Target, an RNA-binding protein from Eubacteriales (possibly a single domain of it): MKNHIMTLNNDCFTLIKNGMKTIEMRLYDEKRKTVLKGDYITFINNGNCKNHLKVKVLEIYKYKNFNDLYKKFNKIKLGYSYDDFAAPDDMEQYYSKEDIKRYGVVGIEIKVVNE

Starting binder, a nanobody (VHH) of 126 residues: EVQLLESGGGLVQAGDSLRLSCAASGRTFSIKAMGWFRQAPGKEREFVAAIILRNGRTYYADSVKGRFTISRDNAKNTVYLQMNSLKPEDTAIYYCAASLDFDPLDLLHEVGYDYWGQGTQVTVSS

Backbone model:
């Protein structure tokens, strides 16, 4: 079982820590292809670098684009609040349309583990 | 193995501009992103800017957005940081870094970078 190092902004970090966000969304790039079911991820909080969070990977869901991913999961699990409008285009603040088409996207289902 | 060499640092007055350069050498074909970090005396090193080498997309810390511009010259394996409207609080050692990862969420923290330069001093007097 491998432990992967990834980083998150503070909002996503907090929502994962609290158990509300259970699906982490990324491009399915070469680094994310190495993340397998049963592996661990240690997330570093970019807003407070002393804060780390270890999670276990429960499942890997692959899609062509974020529009397809958003149709499969409750928006709370993706990191939205009840009163948010969950738009797949929100992910384009991070990833270009060209890269989304080139790589596809992944939903990484995670559970916080105690260490 | 990759080596990074920063240049262009110096002493300037508040309001001035300065351009930093970072030349990459060695096995550069594996580098997918490059960035700039800075460290002021007594503070932790902080993210400044990053660029994805394949597509040119850029990311900036809020404190420098609108004043600093990262750019690239892929033919020379070089990135630049154009720093405009410099302030005394921009005084720091500026470090160039290179990454084998291109996911921007991983590039906003120093842990996302695999190679580091020695740094170049920028001093902005009031």
């Amino acid at each position: 079982m491998k432990n992967h190092i990834m980083t998150l902004n503070n909002d996503c970090f907090t929502l994962i820590k609290n158990g509300m966000k259970t699906i982490e969304m990324r491009l399915y790039d070469e680094k994310r292809k190495t993340v397998l079911k049963g592996d661990y991820i240690t997330f570093i909080n970019n807003g407070n670098c002393k804060n780390h969070l270890k999670v276990k990977v429960l499942e890997i869901y692959k899609y062509k684009n974020f529009n397809d991913l958003y149709k499969k999961f409750n928006k709370i699990k993706l990191g939205y609040s009840y009163d948010d409008f969950a738009a797949p285009d929100d992910m384009e603040q991070y990833y270009s349309k060209e890269d989304i088409k080139r790589y596809g996207v992944v939903g990484i289902e995670i559970k916080v583990v105690n260490e | 193995e990759v080596q990074l060499l920063e240049s262009g640092g110096g002493l300037v007055q508040a309001g001035d501009s300065l351009r930093l350069s970072c030349a990459a050498s060695g096995r550069t074909f594996s580098i997918k992103a490059m960035g700039w970090f800075r460290q002021a005396p007594g503070k932790e090193r902080e993210f400044v800017a990053a660029i994805i080498l394949r597509n040119g997309r850029t990311y900036y810390a809020d404190s420098v957005k609108g004043r600093f511009t990262i750019s690239r010259d892929n033919a020379k394996n070089t990135v630049y940081l154009q720093m405009n409207s410099l302030k005394p609080e921009d005084t720091a050692i500026y470090y160039c870094a290179a990454s084998l990862d291109f996911d921007p969420l991983d590039l906003l923290h120093e842990v996302g970078y695999d190679y580091w330069g020695q740094g170049t001093q920028v001093t902005v007097s009031s």

The site spans target strands carrying Thr7, Glu24, Arg26 and Ile44, helices carrying Lys31, Arg32, Tyr94 and Asp99, and loops carrying Asp29, Asn46 and Tyr95. The nanobody meets it with CDR2 and CDR3. Both chains are numbered sequentially, without an antibody numbering scheme.

All structures and outcomes here come from computation, and none has been measured in the laboratory. Each step mutates the best design so far, called the reference, and is compared with it.

## Step 1: Position 103

The CDR3 mutation p.Asp103Asn is predicted to diminish binding sharply. In the reference, Asp103 forms salt bridges with the target's Arg26 and Arg32 and a hydrogen bond with its Tyr95. Asparagine keeps the size but lacks the charge, and the variant cannot be placed reliably on the target. The charge therefore seems to matter, and the starting design remains the reference.

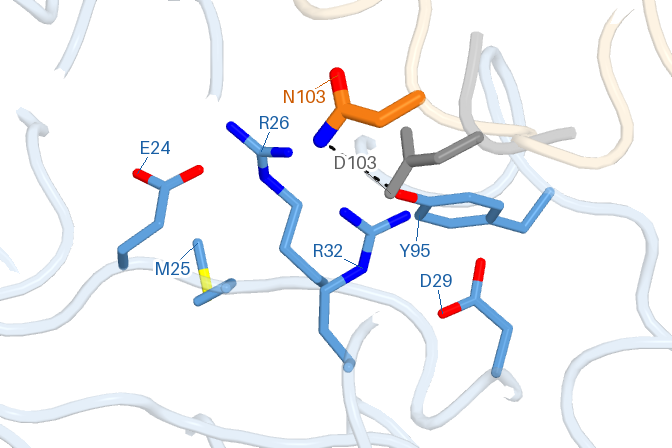
Close-up of p.Asp103Asn near Arg26, Arg32 and Tyr95, with the old side chain in gray, the new one in orange and target residues in blue. Only one of the repeated predictions is pictured each time, with dashes for its possible hydrogen bonds; the text goes by what most predictions agree on, which may be fewer bonds.

## Step 2: Positions 54 and 103

Together, p.Arg54Tyr and p.Asp103Val are computed to be highly unfavorable. They remove both CDR2's salt bridge to target Asp99 and the carboxylate facing the two target arginines, and no dependable complex emerges. Step 1 suggests that the loss at 103 could suffice, so tyrosine at 54 cannot be judged separately. Both are discarded.

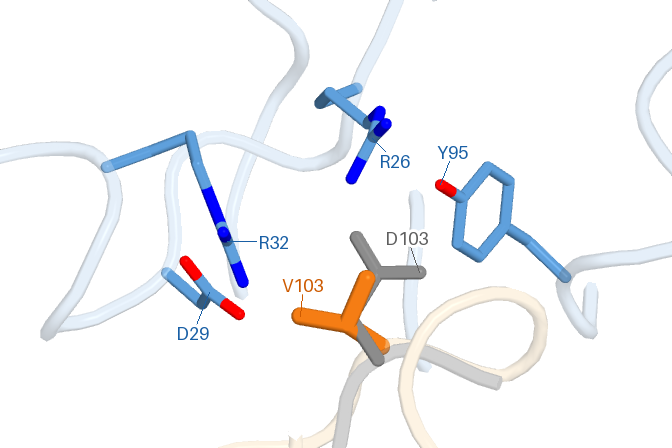
Close-up of p.Asp103Val with target Arg26, Asp29, Arg32 and Tyr95.

## Step 3: Position 108

With p.Leu108Phe in CDR3, the modelled interaction gets stronger. Leucine only grazes target Asn46, while the larger ring brushes Tyr94 as well. Nearby, binder Asp106 gains contact with target Met6, and binder Leu105 loses a backbone hydrogen bond to Asn46. The loop may settle differently, although these small shifts do not clearly explain the gain. This variant becomes the reference.

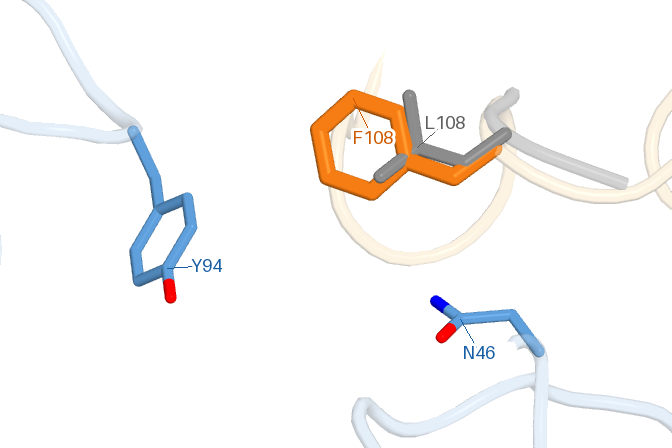
Close-up of p.Leu108Phe with target Asn46 and Tyr94.

## Step 4: Position 105

The CDR3 variant p.Leu105Glu is expected to be a weaker binder. Like leucine, glutamate lies against target Arg26 and Tyr94 and hydrogen-bonds to Thr7 through its backbone. It adds a salt bridge with Arg26, but also brings negative charge close to the target's Glu24. That repulsion, with the cost of shedding water, plausibly outweighs the new bridge. Leucine stays.

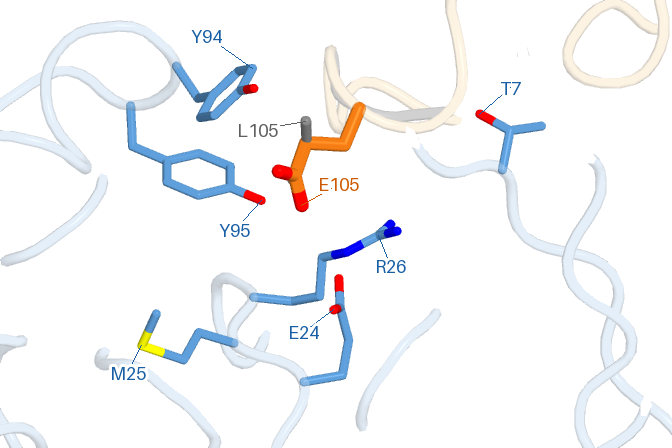
Close-up of p.Leu105Glu with target Thr7, Glu24, Arg26 and Tyr94.

## Step 5: Position 55

In CDR2, p.Asn55Thr is computed to be unfavorable. Asparagine hydrogen-bonds to target Asp99, whereas threonine makes only glancing contact. Its hydroxyl sits closer to the backbone than the amide does and probably cannot reach as well. The reference keeps Asn55.

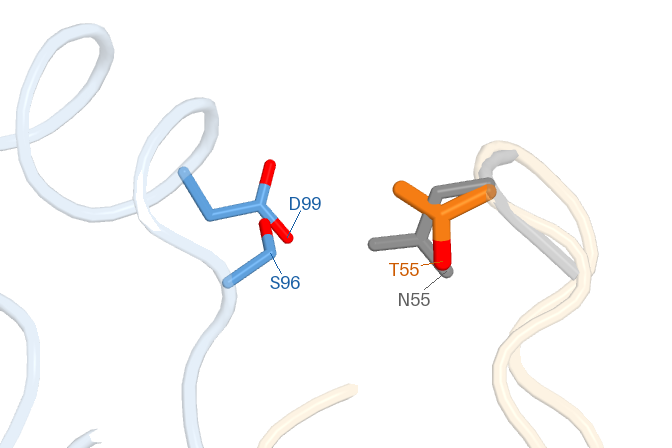
Close-up of p.Asn55Thr with target Ser96 and Asp99.

## Step 6: Position 103

The modelled interaction gets much weaker with p.Asp103Tyr, which is dropped. Tyrosine can form hydrogen bonds, but it cannot replace aspartate's salt bridges to target Arg26 and Arg32. The variant has no trustworthy binding geometry, and as asparagine fares similarly, lost charge is a simpler explanation than bulk.

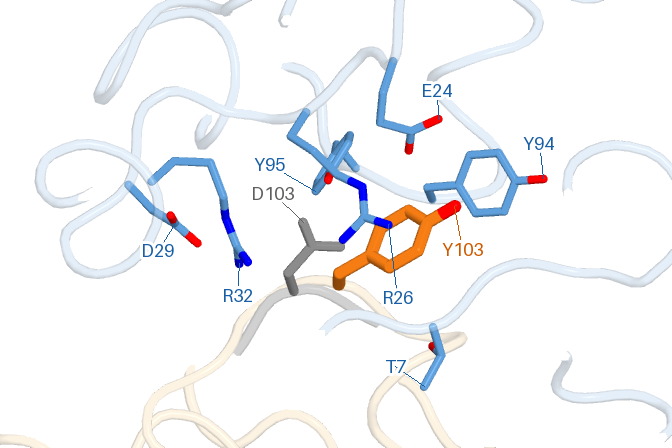
Close-up of p.Asp103Tyr with target Arg26, Arg32, Tyr94 and Tyr95.

## Step 7: Positions 104 and 109

The CDR3 pair p.Pro104Ala and p.His109Arg is predicted to diminish binding greatly. In the reference, Pro104 rests against target Tyr94 and Tyr95, and His109 against Thr7, Ile44, Asn46 and Cys49. Alanine might loosen the loop, and arginine might fit poorly in histidine's place. With the variant's placement uncertain and both changed at once, neither can be singled out, and neither is kept.

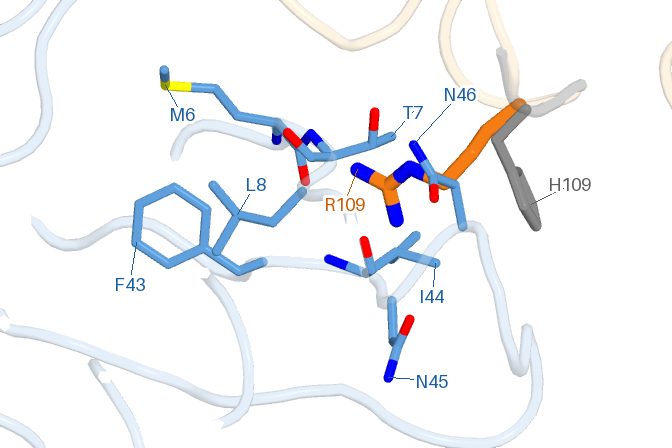
Close-up of p.His109Arg near target Thr7, Ile44 and Asn46, with the variant laid onto the earlier design's pose.

## Step 8: Positions 105 and 109

Combining p.Leu105Lys with p.His109Asp is predicted to boost binding. Lysine retains leucine's contacts and adds a salt bridge to target Glu24, a hydrogen bond to the Met25 backbone and packing against Tyr95, despite approaching the like-charged Arg26. Asp109 keeps only Asn46 among histidine's partners, but gains a hydrogen bond to the target's Gly47 backbone.

Set beside step 4, this suggests that Glu24 favors a positive partner at 105. The two mutations are not tested separately, however, so the gain belongs to the pair. Both enter the reference.

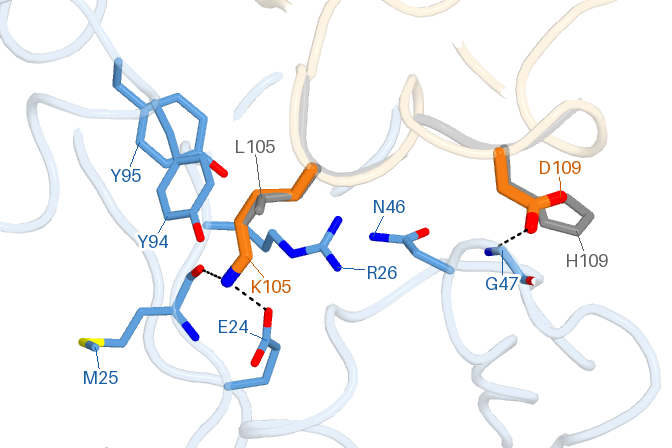
Close-up of p.Leu105Lys and p.His109Asp with target Glu24, Met25, Arg26, Asn46 and Gly47.

## Step 9: Position 103

The p.Asp103Trp variant is expected to be a far weaker binder, and no convincing complex is found. An indole can stack against arginine, but here it apparently cannot substitute for the salt bridges to target Arg26 and Arg32. Aspartate is retained.

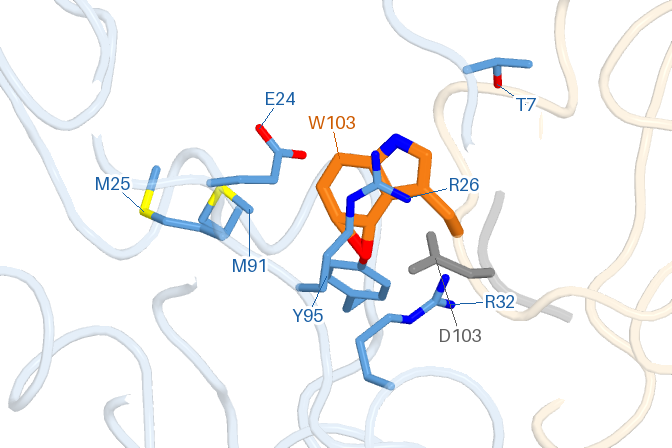
Close-up of p.Asp103Trp with target Arg26, Arg32 and Tyr95.

## Step 10: Position 106

In CDR3, p.Asp106Ser is computed to be strongly unfavorable. Asp106 pairs with the same target arginines as Asp103, touches Met6 and hydrogen-bonds to the Thr7 backbone. With the short, neutral serine, the nanobody has no reliable position, suggesting that one carboxylate is not enough for this basic patch. The reference is unchanged.

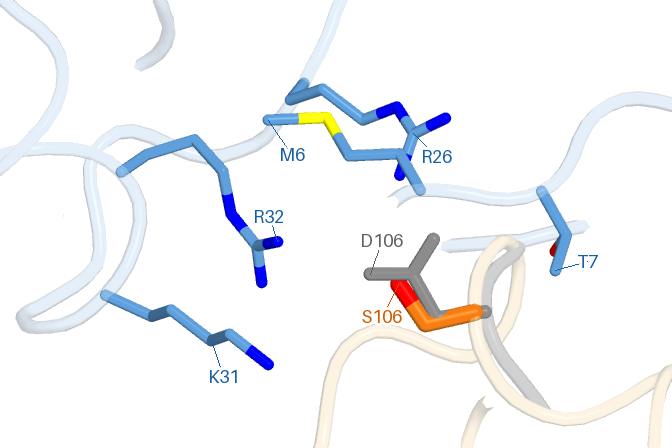
Close-up of p.Asp106Ser with target Met6, Thr7, Arg26 and Arg32.

## Step 11: Position 57

The CDR2 mutation p.Arg57Tyr is predicted to diminish binding. Arginine hydrogen-bonds to the target backbone at Glu92, Gln93 and Tyr95, a job suited to a guanidinium group with several donors. Tyrosine merely leans on Ser96, and added contact between binder Arg54 and target Arg102 does not appear to compensate. Arg57 stays.

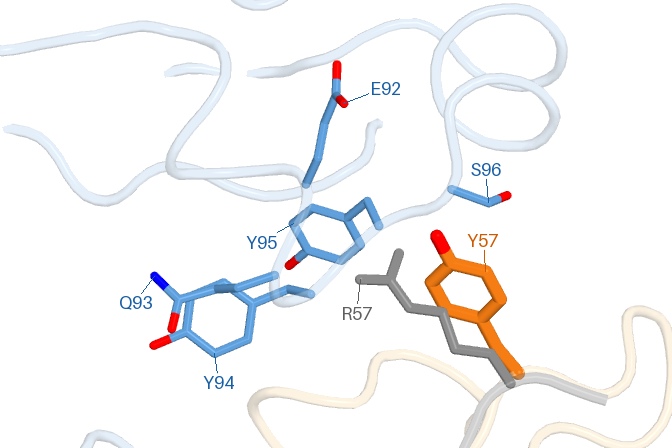
Close-up of p.Arg57Tyr with target Glu92, Gln93, Tyr95 and Ser96.

## Step 12: Position 106

With p.Asp106Thr, the modelled interaction gets much weaker and the binding arrangement is uncertain. Like serine, threonine offers a hydroxyl but no charge for target Arg26 and Arg32. The matching outcomes point to a need for the carboxylate, which is kept.

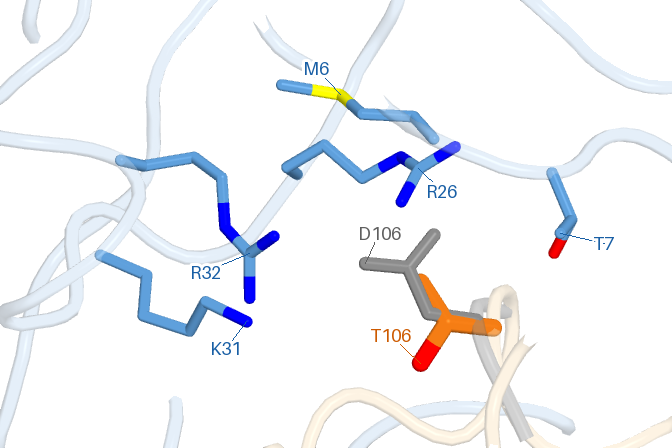
Close-up of p.Asp106Thr with target Thr7, Arg26, Lys31 and Arg32.

## Step 13: Position 102

The CDR3 mutation p.Phe102Tyr is computed to be unfavorable. Phenylalanine nestles against the target's Leu27, Asp29 and Tyr103, while tyrosine loses Leu27 and only skims the other two. The added hydroxyl may be hard to accommodate and displace the ring. Phe102 remains.

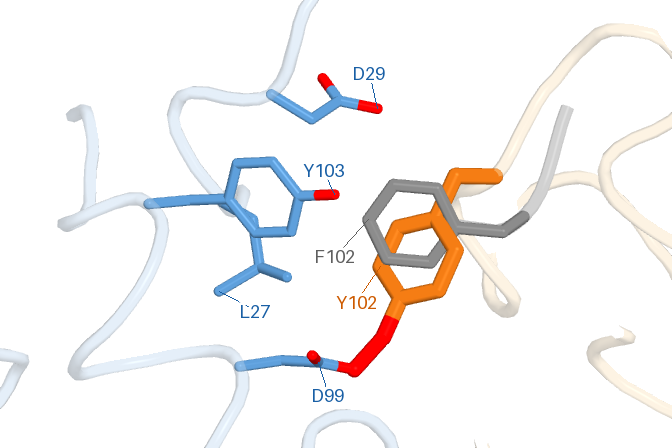
Close-up of p.Phe102Tyr with target Leu27, Asp29 and Tyr103.

## Step 14: Position 101

The CDR3 variant p.Asp101Ala is expected to be a weaker binder. Aspartate forms salt bridges with target Lys31 and Arg32, though it sits near the acidic Asp29, and alanine makes no lasting contact. Elsewhere, binder Glu110 gains a salt bridge to target Lys50, while binder Asp103 nears Asp29 and Asp106 leaves Met6. The bridges at 101 seem worth the nearby repulsion, and aspartate stays.

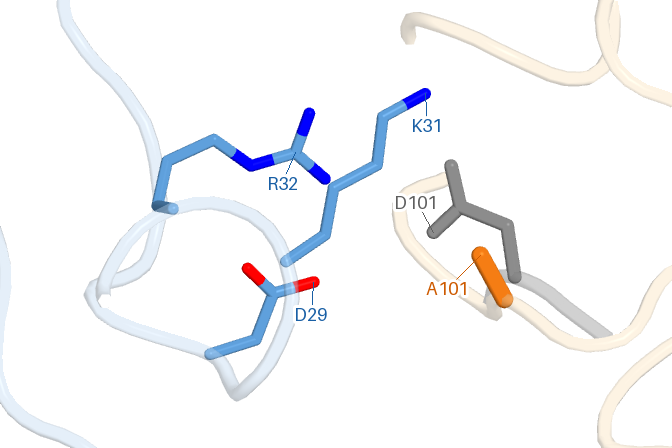
Close-up of p.Asp101Ala with target Asp29, Lys31 and Arg32.

## Step 15: Position 109

The mutation p.Asp109Phe is predicted to diminish binding severely and is discarded. Aspartate touches target Asn46 and hydrogen-bonds to the Gly47 backbone, whereas the phenylalanine variant cannot be positioned with confidence. Histidine serves here in earlier references, so lost negative charge is an incomplete explanation. A large, wholly nonpolar ring may suit this loop poorly.

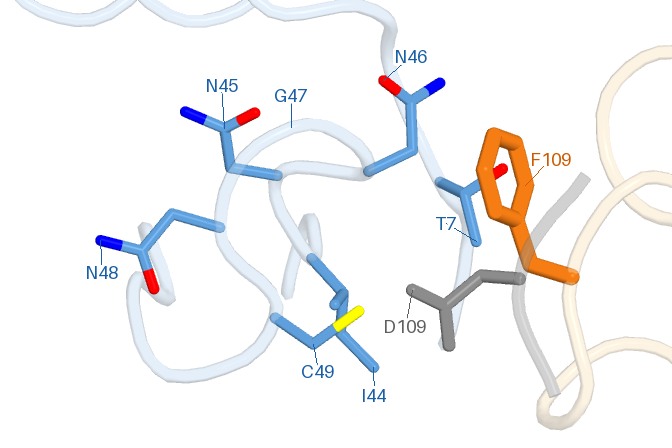
Close-up of p.Asp109Phe with target Ile44, Asn46, Gly47 and Cys49.

## Step 16: Position 54

In CDR2, p.Arg54His is computed to be favorable. Arginine forms salt bridges with target Glu98 and Asp99 but lies close to the target's own Arg102. Histidine trades those bridges for a hydrogen bond and close packing with Asp99, and binder Arg57 gains contact with target Ser96. A shorter, mostly neutral side chain plausibly keeps hold of Asp99 while avoiding the repulsion. His54 joins the reference.

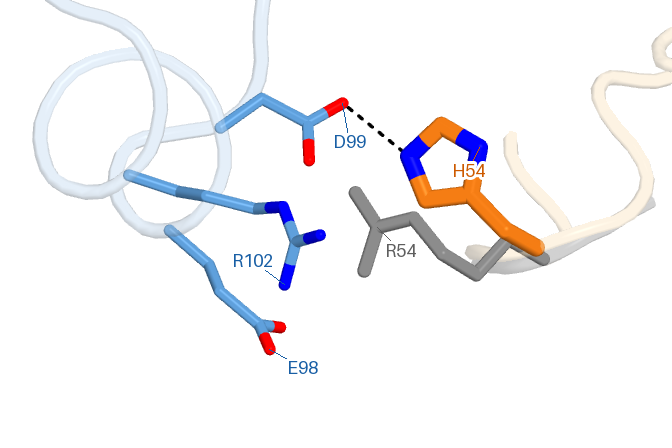
Close-up of p.Arg54His with target Glu98, Asp99 and Arg102.

## Step 17: Position 102

With p.Phe102Ile, predicted binding is essentially unchanged. Isoleucine loses target Leu27 but still sits against Asp29 and Tyr103. Meanwhile, binder His54 loses its packing with target Asp99, and binder Asp103 nears Asp29. An aromatic ring thus seems unnecessary here, but without a clear gain the reference keeps phenylalanine.

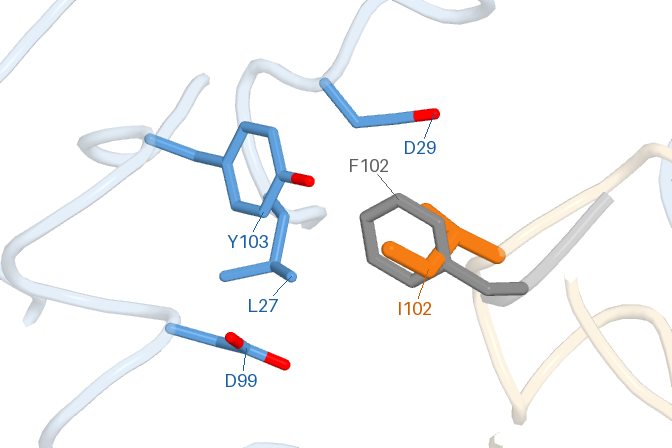
Close-up of p.Phe102Ile with target Leu27, Asp29 and Tyr103.

## Step 18: Position 102

Applied to the His54 reference, p.Phe102Tyr again makes the modelled interaction weaker. Tyrosine loses target Leu27 and makes only faint contact with Asp29 and Tyr103, while binder His54 and Asp101 lose their packing against target Asp99 and Lys31, respectively. Since isoleucine also gives up Leu27, the likelier cause is the hydroxyl and the looser fit. The mutation is not kept.

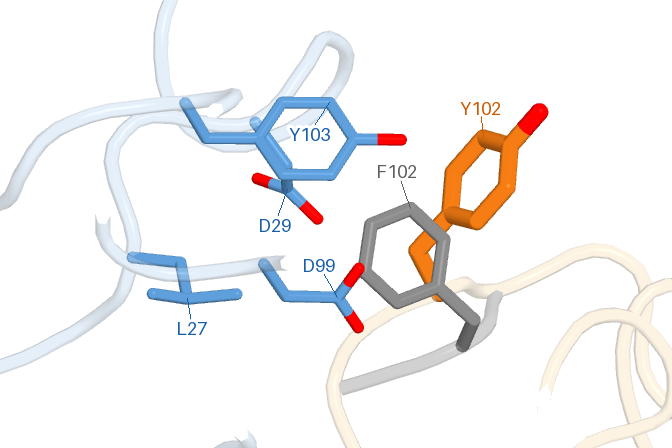
Close-up of p.Phe102Tyr with target Leu27, Asp29, Asp99 and Tyr103.

## The resulting design

The best design is the reference from step 16, carrying p.Arg54His, p.Leu105Lys, p.Leu108Phe and p.His109Asp. It is expected to be a far stronger binder than the starting nanobody, and its interface is predicted with confidence.

Final sequence: EVQLLESGGGLVQAGDSLRLSCAASGRTFSIKAMGWFRQAPGKEREFVAAIILHNGRTYYADSVKGRFTISRDNAKNTVYLQMNSLKPEDTAIYYCAASLDFDPKDLFDEVGYDYWGQGTQVTVSS

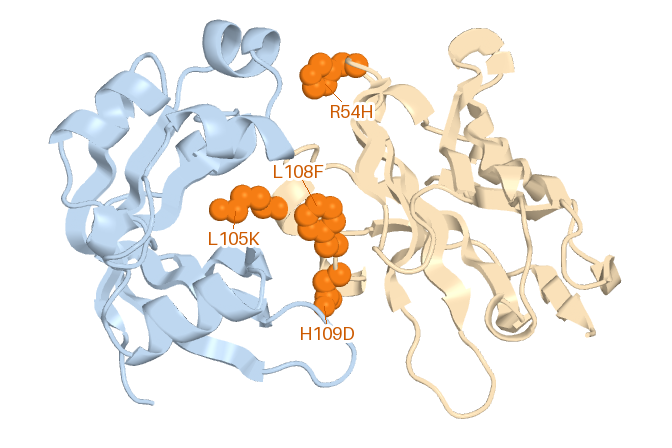
The whole final complex, with the target in pale blue, the binder in pale orange and side chains that differ from the start as orange spheres.

## What this target wants

Above all, the predictions favor aspartates at binder positions 103 and 106, facing target Arg26 and Arg32. Every neutral replacement tried at either carries a large predicted penalty. Asp101 supports them by pairing with the target's Lys31 and Arg32.

Around this core, the predictions favor Lys105 toward target Glu24 together with Asp109 at the Asn46–Gly47 loop. They also favor Phe108, which rests against target Tyr94 in the final complex, and a nonpolar phenylalanine or isoleucine at 102. In CDR2, the preferred residues are His54 and Asn55 as hydrogen-bond partners for target Asp99, and Arg57 for the backbone at Glu92, Gln93 and Tyr95.

Besides losing any of the aspartates at 101, 103 and 106, the changes to avoid, as modelled, are glutamate at 105, tyrosine at 57 or 102, threonine at 55, phenylalanine at 109, and Ala104 combined with Arg109. Because this surface mixes acids and bases, a new charge should be weighed against all its neighbors: an extra salt bridge need not improve predicted binding when a like charge sits beside it.